# Fitting a minibinder to a regulator of autolytic activity

This site on a regulator of autolytic activity from Stappiaceae posed a mixed chemical problem. Leucines and a proline lay among arginines, hydroxyl groups and acidic side chains, so a binder had to cover nonpolar surface while compensating polar groups for the water they lost.

Target sequence: MSEKSAVSEAAEITLDSQLCFALYSASNTIDQYYRPLLEQHDLTYAQYIVLMALAEKDNVSITSLANRLGLSKATMTPLLRRLEGRNLLRREMAEGDERQKFIHLTPEGRELWSESCKVTDKVFEKTELTPDEAATLVALCKRITRS

Starting minibinder, 76 residues: PLTYEEQTAVLSRMARLVDAGDDAGARAVFEALSPEDRDAVADVTAMTMVRVEGRGRESAIYKRVQDVVEDVLYGQ

Here is the predicted structure of the unmutated complex.
């Protein structure tokens, strides 16, 4: 009756034992930690990860940035428009191709990233995870997302 | 100025109106906000699109809300 192991896990289905609920809850909690800290810089988390990605690698296409963040271009466009309106990044045409745009941080965007990059450390502190636990969790999450 | 909870409540109301086919009502809700609150709700709307990425009907609703927001802010 090897069915017992599979059936036992199904018979012991509880909310607290579900990976999906754990990730959902952890993500919501981390967002709640970020929100007040990022408000001090007039940033949402979505805007923050755009700045982080560009600080890591500047002058990238919209497609490359969208792929890096796991988002569609339709989701990316309003994020970029908000940040461009604040002069934190610029979308410039590729030379000779009016439909292809490249994205780079302005000096103001780099300064804001420099001032806000410590937010991620403060949020990590609130999780009470050790660095090793956090590294393990990140690796496991990357296996799930195949990144 | 709206609190974060009030900003999300405005967004939720716009989403319900759009889902009901009342895009004009959603537009009116957004237009009634101060310029500062419009900016805040626009930021939360764009962030919500990130959170619902790939979730079918929910993603489509917030895409329509985003269209309303952009029409007021940048369009016509």
């Amino acid at each position: 009756m090897s069915e017992k192991s599979a059936v036992s896990e199904a018979a012991e289905i509880t909310l607290d034992s579900q990976l999906c609920f754990a990730l959902y809850s952890a993500s919501n909690t981390i967002d709640q930690y970020y929100r007040p800290l990022l408000e001090q810089h007039d940033l949402t988390y979505a805007q923050y990860i755009v700045l982080m990605a560009l600080a890591e690698k500047d002058n990238v296409s919209i497609t490359s940035l969208a792929n890096r963040l796991g988002l569609s271009k339709a989701t990316m466009t309003p994020l970029l428009r908000r940040l461009e309106g604040r002069n934190l990044l610029r979308r410039e045409m590729a030379e000779g191709d009016e439909r292809q745009k490249f994205i780079h941080l302005t000096p103001e965007g780099r300064e804001l990233w420099s001032e806000s990059c410590k937010v991620t450390d403060k949020v990590f502190e609130k999780t009470e995870l050790t660095p090793d636990e956090a590294a393990t969790l990140v690796a496991l999450c990357k296996r799930i997302t195949r990144s | 100025p709206l609190t974060y909870e009030e900003q999300t409540a405005v967004l939720s109301r716009m989403a319900r109106l759009v889902d009901a086919g009342d895009d004009a009502g959603a537009r009116a809700v957004f237009e009634a906000l101060s310029p500062e609150d419009r900016d805040a709700v626009a930021d939360v709307t764009a962030m919500t699109m990130v959170r619902v990425e790939g979730r079918g009907r929910e993603s489509a609703i917030y895409k329509r809300v985003q269209d309303v927001v952009e029409d007021v802010l940048y369009g016509q």

All structures and outcomes came from computational prediction, and nothing was measured in a laboratory.

## Round 1: Y74->F

Binder Y74, in helix 4, lay against target R81 and hydrogen-bonded to target R82. With phenylalanine, predicted affinity was much lower than at the start. The ring still met R81, but the R82 bond disappeared, and binder E53 lost its packing against target S72. The missing hydroxyl was the likely cause.

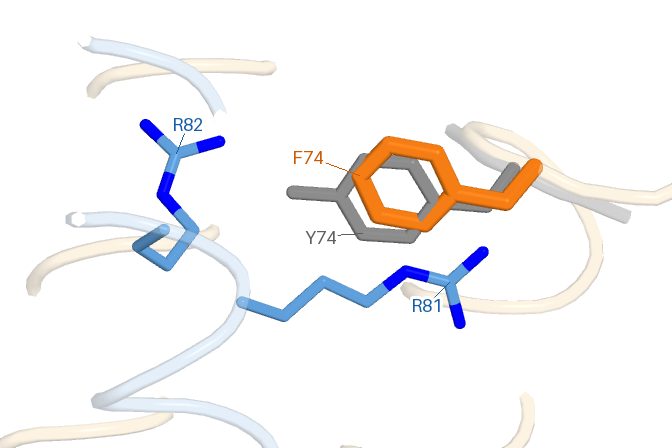
Y74->F beside target R81 and R82, with the old side chain gray, the new one orange and target residues blue. Here and below, any dashes link polar atoms that lie close in one sampled model; only those that persist from model to model count as bonds in the text.

## Round 2: E53->L

Binder E53, in the loop after helix 3, touched target L71 and S72 and hydrogen-bonded to the S72 backbone and the S72 and T75 hydroxyls. Leucine sent computed binding sharply down. No reliable pose emerged, plausibly because a hydrocarbon side chain cannot accept those bonds.

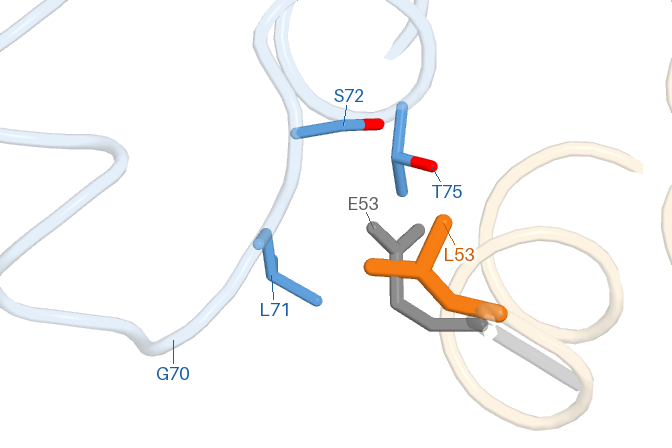
E53->L overlaid on the earlier pose, near target S72 and T75.

## Round 3: D43->N + E53->D

Binder D43, in helix 3, touched target T44, hydrogen-bonded to Q47 and formed a salt bridge with R82, while binder E53 held target S72 and T75. The pair came out far behind in the prediction. Both replacements hydrogen-bonded to the same partners, but the salt bridge vanished and the pose shifted. Lost charge, shorter reach or both could have been responsible.

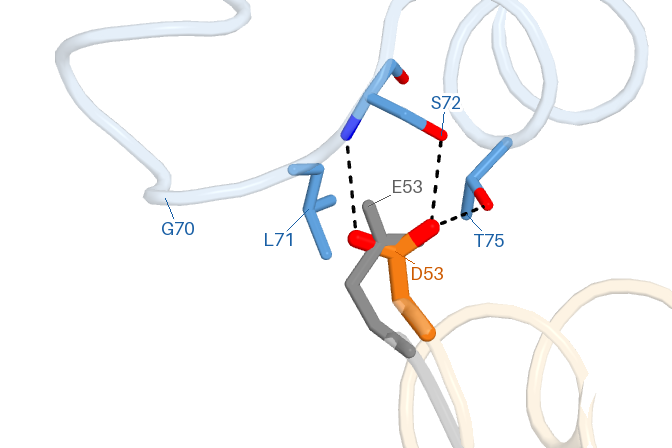
E53->D near target L71, S72 and T75.

## Round 4: E53->Q

Glutamine replaced the binder glutamate facing target S72 and T75, keeping its length but removing its charge. The modelled interface deteriorated severely, and the binder's placement became uncertain. Size and polarity alone seemed insufficient here.

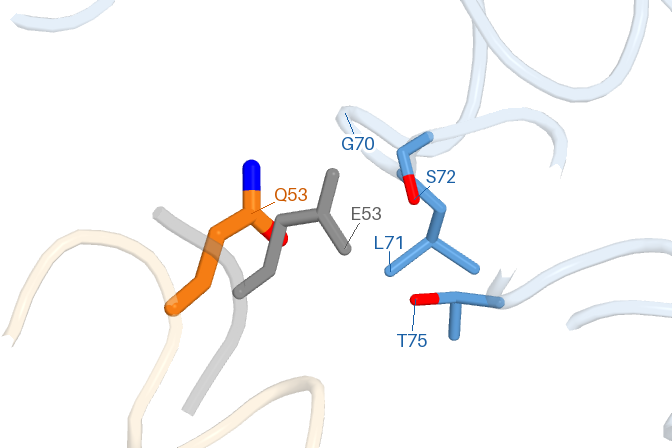
E53->Q near target L71, S72 and T75.

## Round 5: M49->T

Binder M49, in helix 3, rested against target T75. Predicted affinity was far lower with threonine, and no dependable pose was found. A short, beta-branched residue may both fall short of T75 and suit the helix poorly.

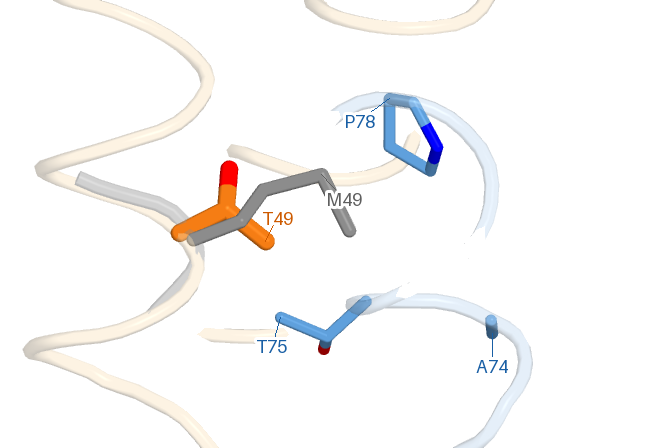
M49->T overlaid on the earlier pose, near target A74, T75 and P78.

## Round 6: E53->D + E70->F

Binder E53 bonded to target S72 and T75, and binder E70, in helix 4, formed a salt bridge with target R81. Computed binding fell steeply when both were replaced. Without a trustworthy pose, the shortened acid and the removed charge both remained possible causes.

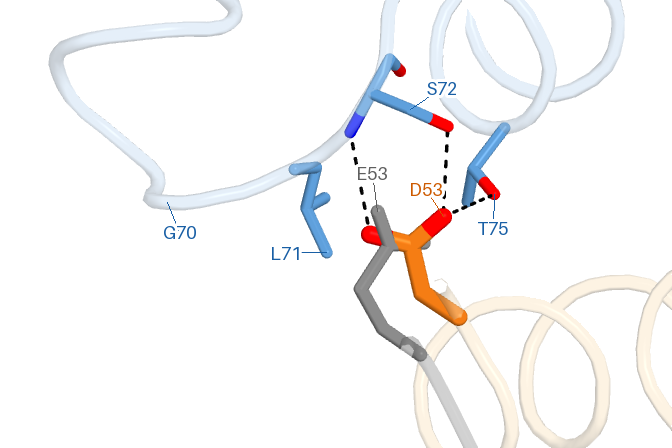
E53->D beside target G70, L71, S72 and T75.

## Round 7: Y4->L + E70->S

Binder Y4, in helix 1, leaned on target R35, while binder E70 paired with target R81. This variant finished well behind in the prediction. Leucine preserved the R35 contact, whereas serine only grazed R81. That suggested the lost salt bridge mattered, although neither substitution was tested alone.

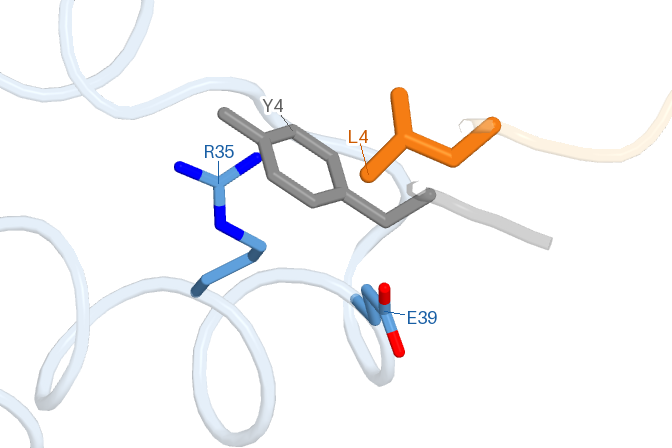
Y4->L near target R35 and E39.

## Round 8: Y4->W + M47->R

Binder Y4 touched target R35, and binder M47, in helix 3, covered target T44 and A46. The modelled interface deteriorated greatly, leaving no credible pose. Tryptophan's bulk or arginine's positive charge may have been unwelcome, but their effects could not be separated.

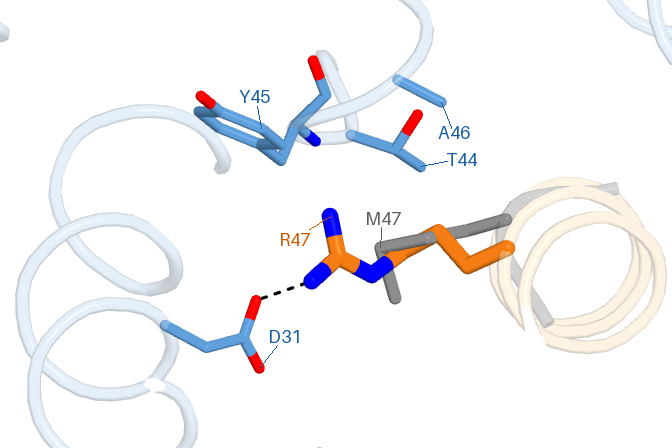
M47->R near target D31, T44, Y45 and A46.

## Round 9: E53->N

Asparagine took the place of binder E53, the partner of target S72 and T75. Predicted affinity was much lower, and the binder could not be placed reliably. Being shorter and neutral, asparagine probably lacked both reach and attraction.

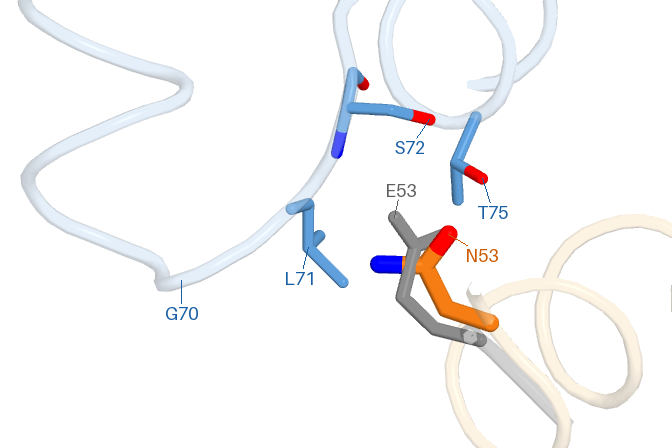
E53->N overlaid on the earlier pose, near target S72 and T75.

## Round 10: A46->L

Binder A46, in helix 3, touched target L79. With leucine, the modelled interface improved. The new side chain reached target P78 and R82 as well as L79, although binder A42 lost contact with target R82 and binder V50 with target T75. Burying more nonpolar surface probably outweighed those losses. This variant replaced the starting sequence as the best design so far.

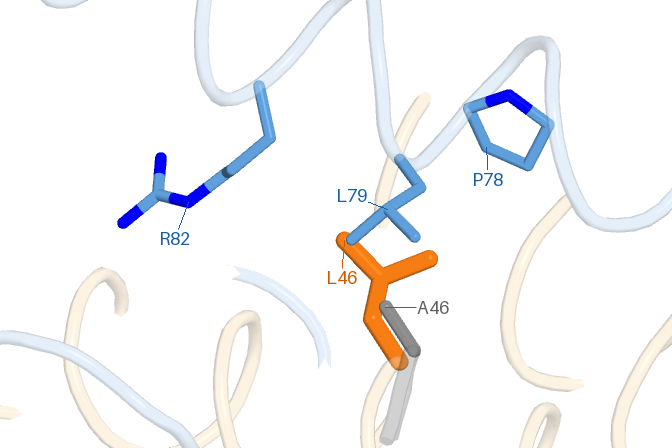
A46->L near target P78, L79 and R82.

## Round 11: D43->N + E53->Q

Two binder acids became amides: D43, paired with target R82, and E53, bonded to target S72 and T75. Against the best design so far, computed binding dropped heavily. Both amides kept hydrogen bonds to those partners, and Q53 added one to the target G70 backbone, but the salt bridge from position 43 was gone. Neutral hydrogen bonds apparently could not replace charge at one or both positions.

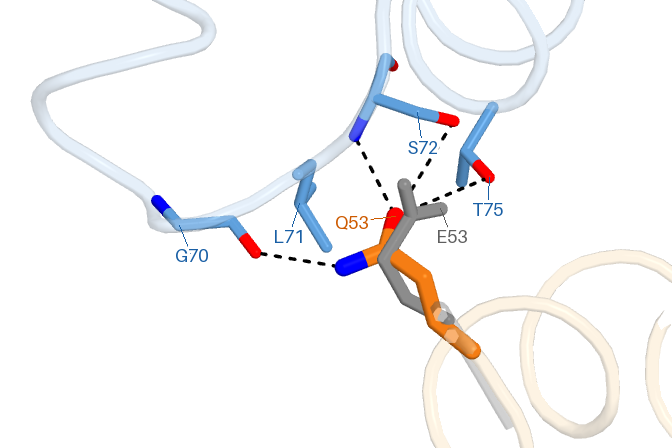
E53->Q beside target G70, L71, S72 and T75.

## Round 12: E53->A

Alanine removed the binder carboxylate that engaged target S72 and T75. The variant came out far behind in the prediction. A53 made no lasting contact, while binder L46 lost target L79 and binder Q66 lost target P78. The glutamate may therefore have helped seat the neighboring helices.

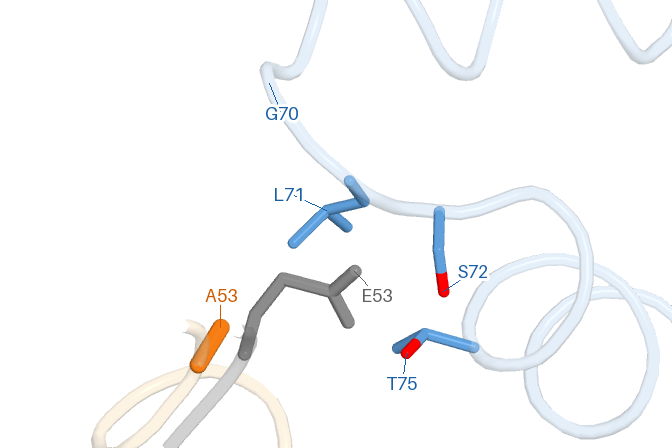
E53->A near target L71, S72 and T75.

## Round 13: M47->D

In the best design so far, binder M47 lay against target Y45 and A46. Predicted affinity was higher with aspartate, which touched target T44 and hydrogen-bonded to the backbone of target A46. That backbone lies at the start of a helix, where exposed NH groups often favor an acid, a likely reason for the gain. D47 was carried forward with L46.

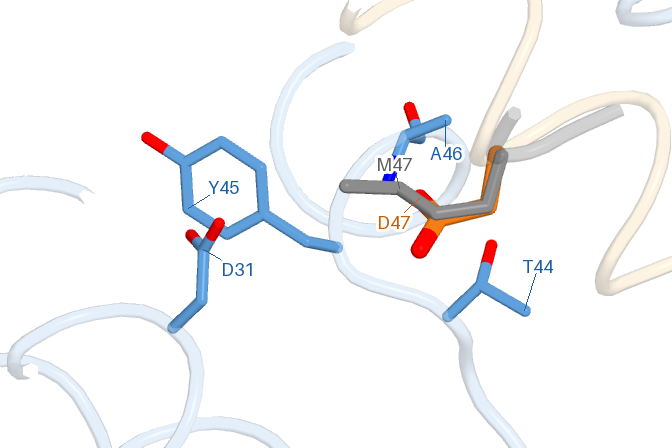
M47->D near target D31, T44, Y45 and A46.

## Round 14: E53->K

Binder E53 still touched target L71 and bonded to S72 and T75. Reversing its charge drove computed binding far down. Lysine lay against target G70 and L71 and bonded to the G70 backbone instead. Its ammonium group donates hydrogen bonds, whereas the S72 region appeared to need an acceptor.

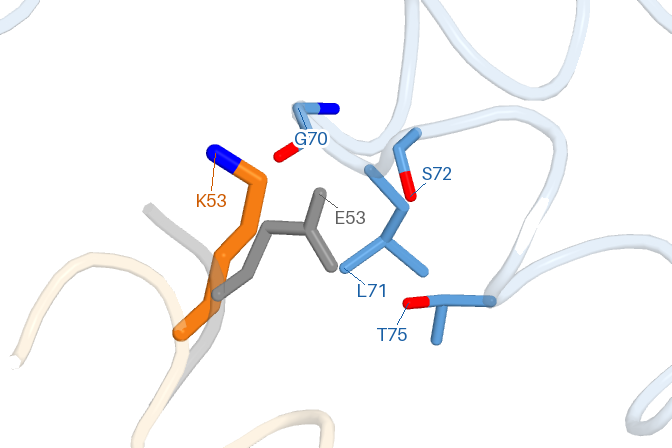
E53->K beside target G70, L71, S72 and T75.

## Round 15: K63->R

Binder K63, in helix 4, only brushed target A74. Arginine left predicted affinity essentially unchanged. It gained a hydrogen bond to target T75, so contacts alone did not explain the result. K63 was retained.

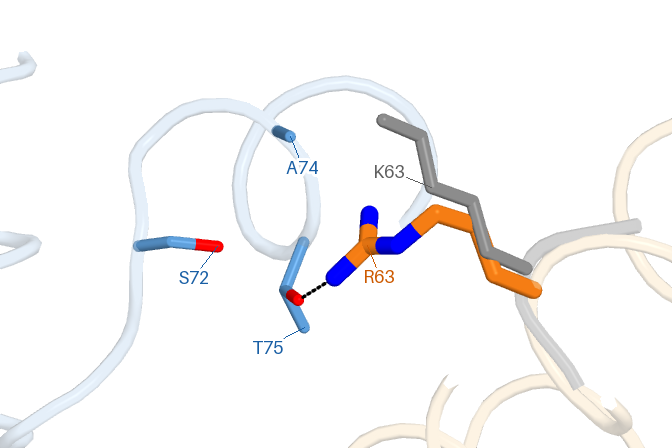
K63->R near target S72, A74 and T75.

## Round 16: D39->E + Q66->Y

Binder D39, in helix 3, formed a salt bridge with target R82, and binder Q66, in helix 4, touched target P78. The pair came out ahead in the prediction and was kept. Binder E39 preserved the bridge and added a backbone hydrogen bond to R82, Y66 rested on P78, and binder Y74 regained a bond to R82 that had lapsed. Longer reach or aromatic packing on proline could have helped, but neither was isolated.

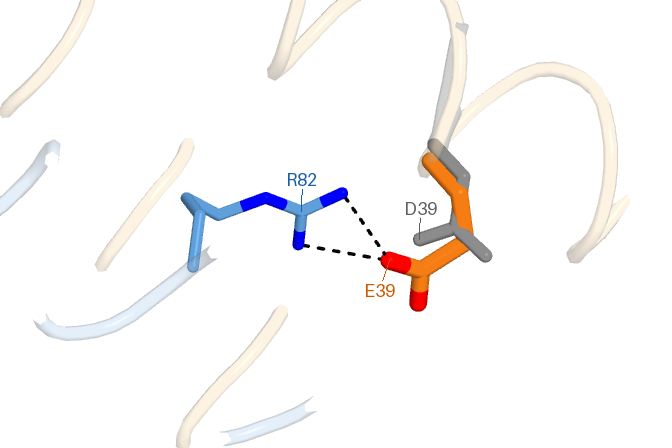
D39->E beside target R82.

## The resulting design

The best design overall combined D39->E + A46->L + M47->D + Q66->Y. Its interface was confidently modelled, and its predicted affinity was far higher than at the start.

Final sequence: PLTYEEQTAVLSRMARLVDAGDDAGARAVFEALSPEDREAVADVTLDTMVRVEGRGRESAIYKRVYDVVEDVLYGQ

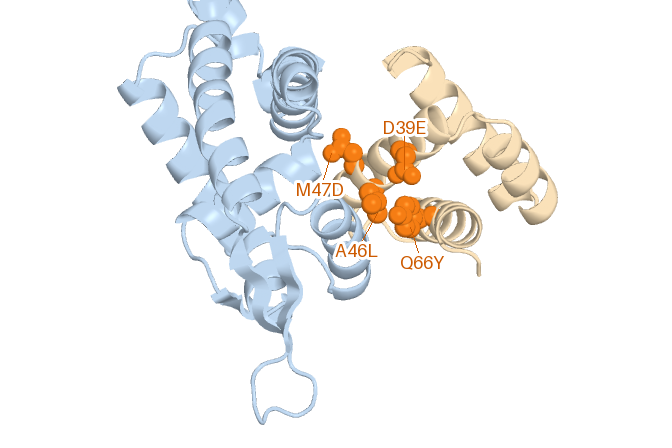
The final complex, with the target pale blue, the binder pale orange and substituted side chains as orange spheres.

## What this target wants from a binder

The predictions favored well-placed acids around a nonpolar center. Glutamate at binder position 53 suited target S72 and T75, and aspartate at 47 suited the backbone of target A46. Leucine at binder position 46 covered target P78 and R82, while binder M49 and V50 covered target T75 and L71, respectively. Binder Y74 offered a ring to target R81 and a hydroxyl to R82.

The favored design also presented binder E39 and D43 to target R82, binder E70 to target R81 and binder Y66 to target P78, although these positions were changed only in pairs.

The predictions argued against neutral or positive residues at binder position 53, threonine at 49 and loss of the hydroxyl at 74. More tentatively, they discouraged shortening the acid at 53, neutralizing 43 or 70, and placing arginine at 47.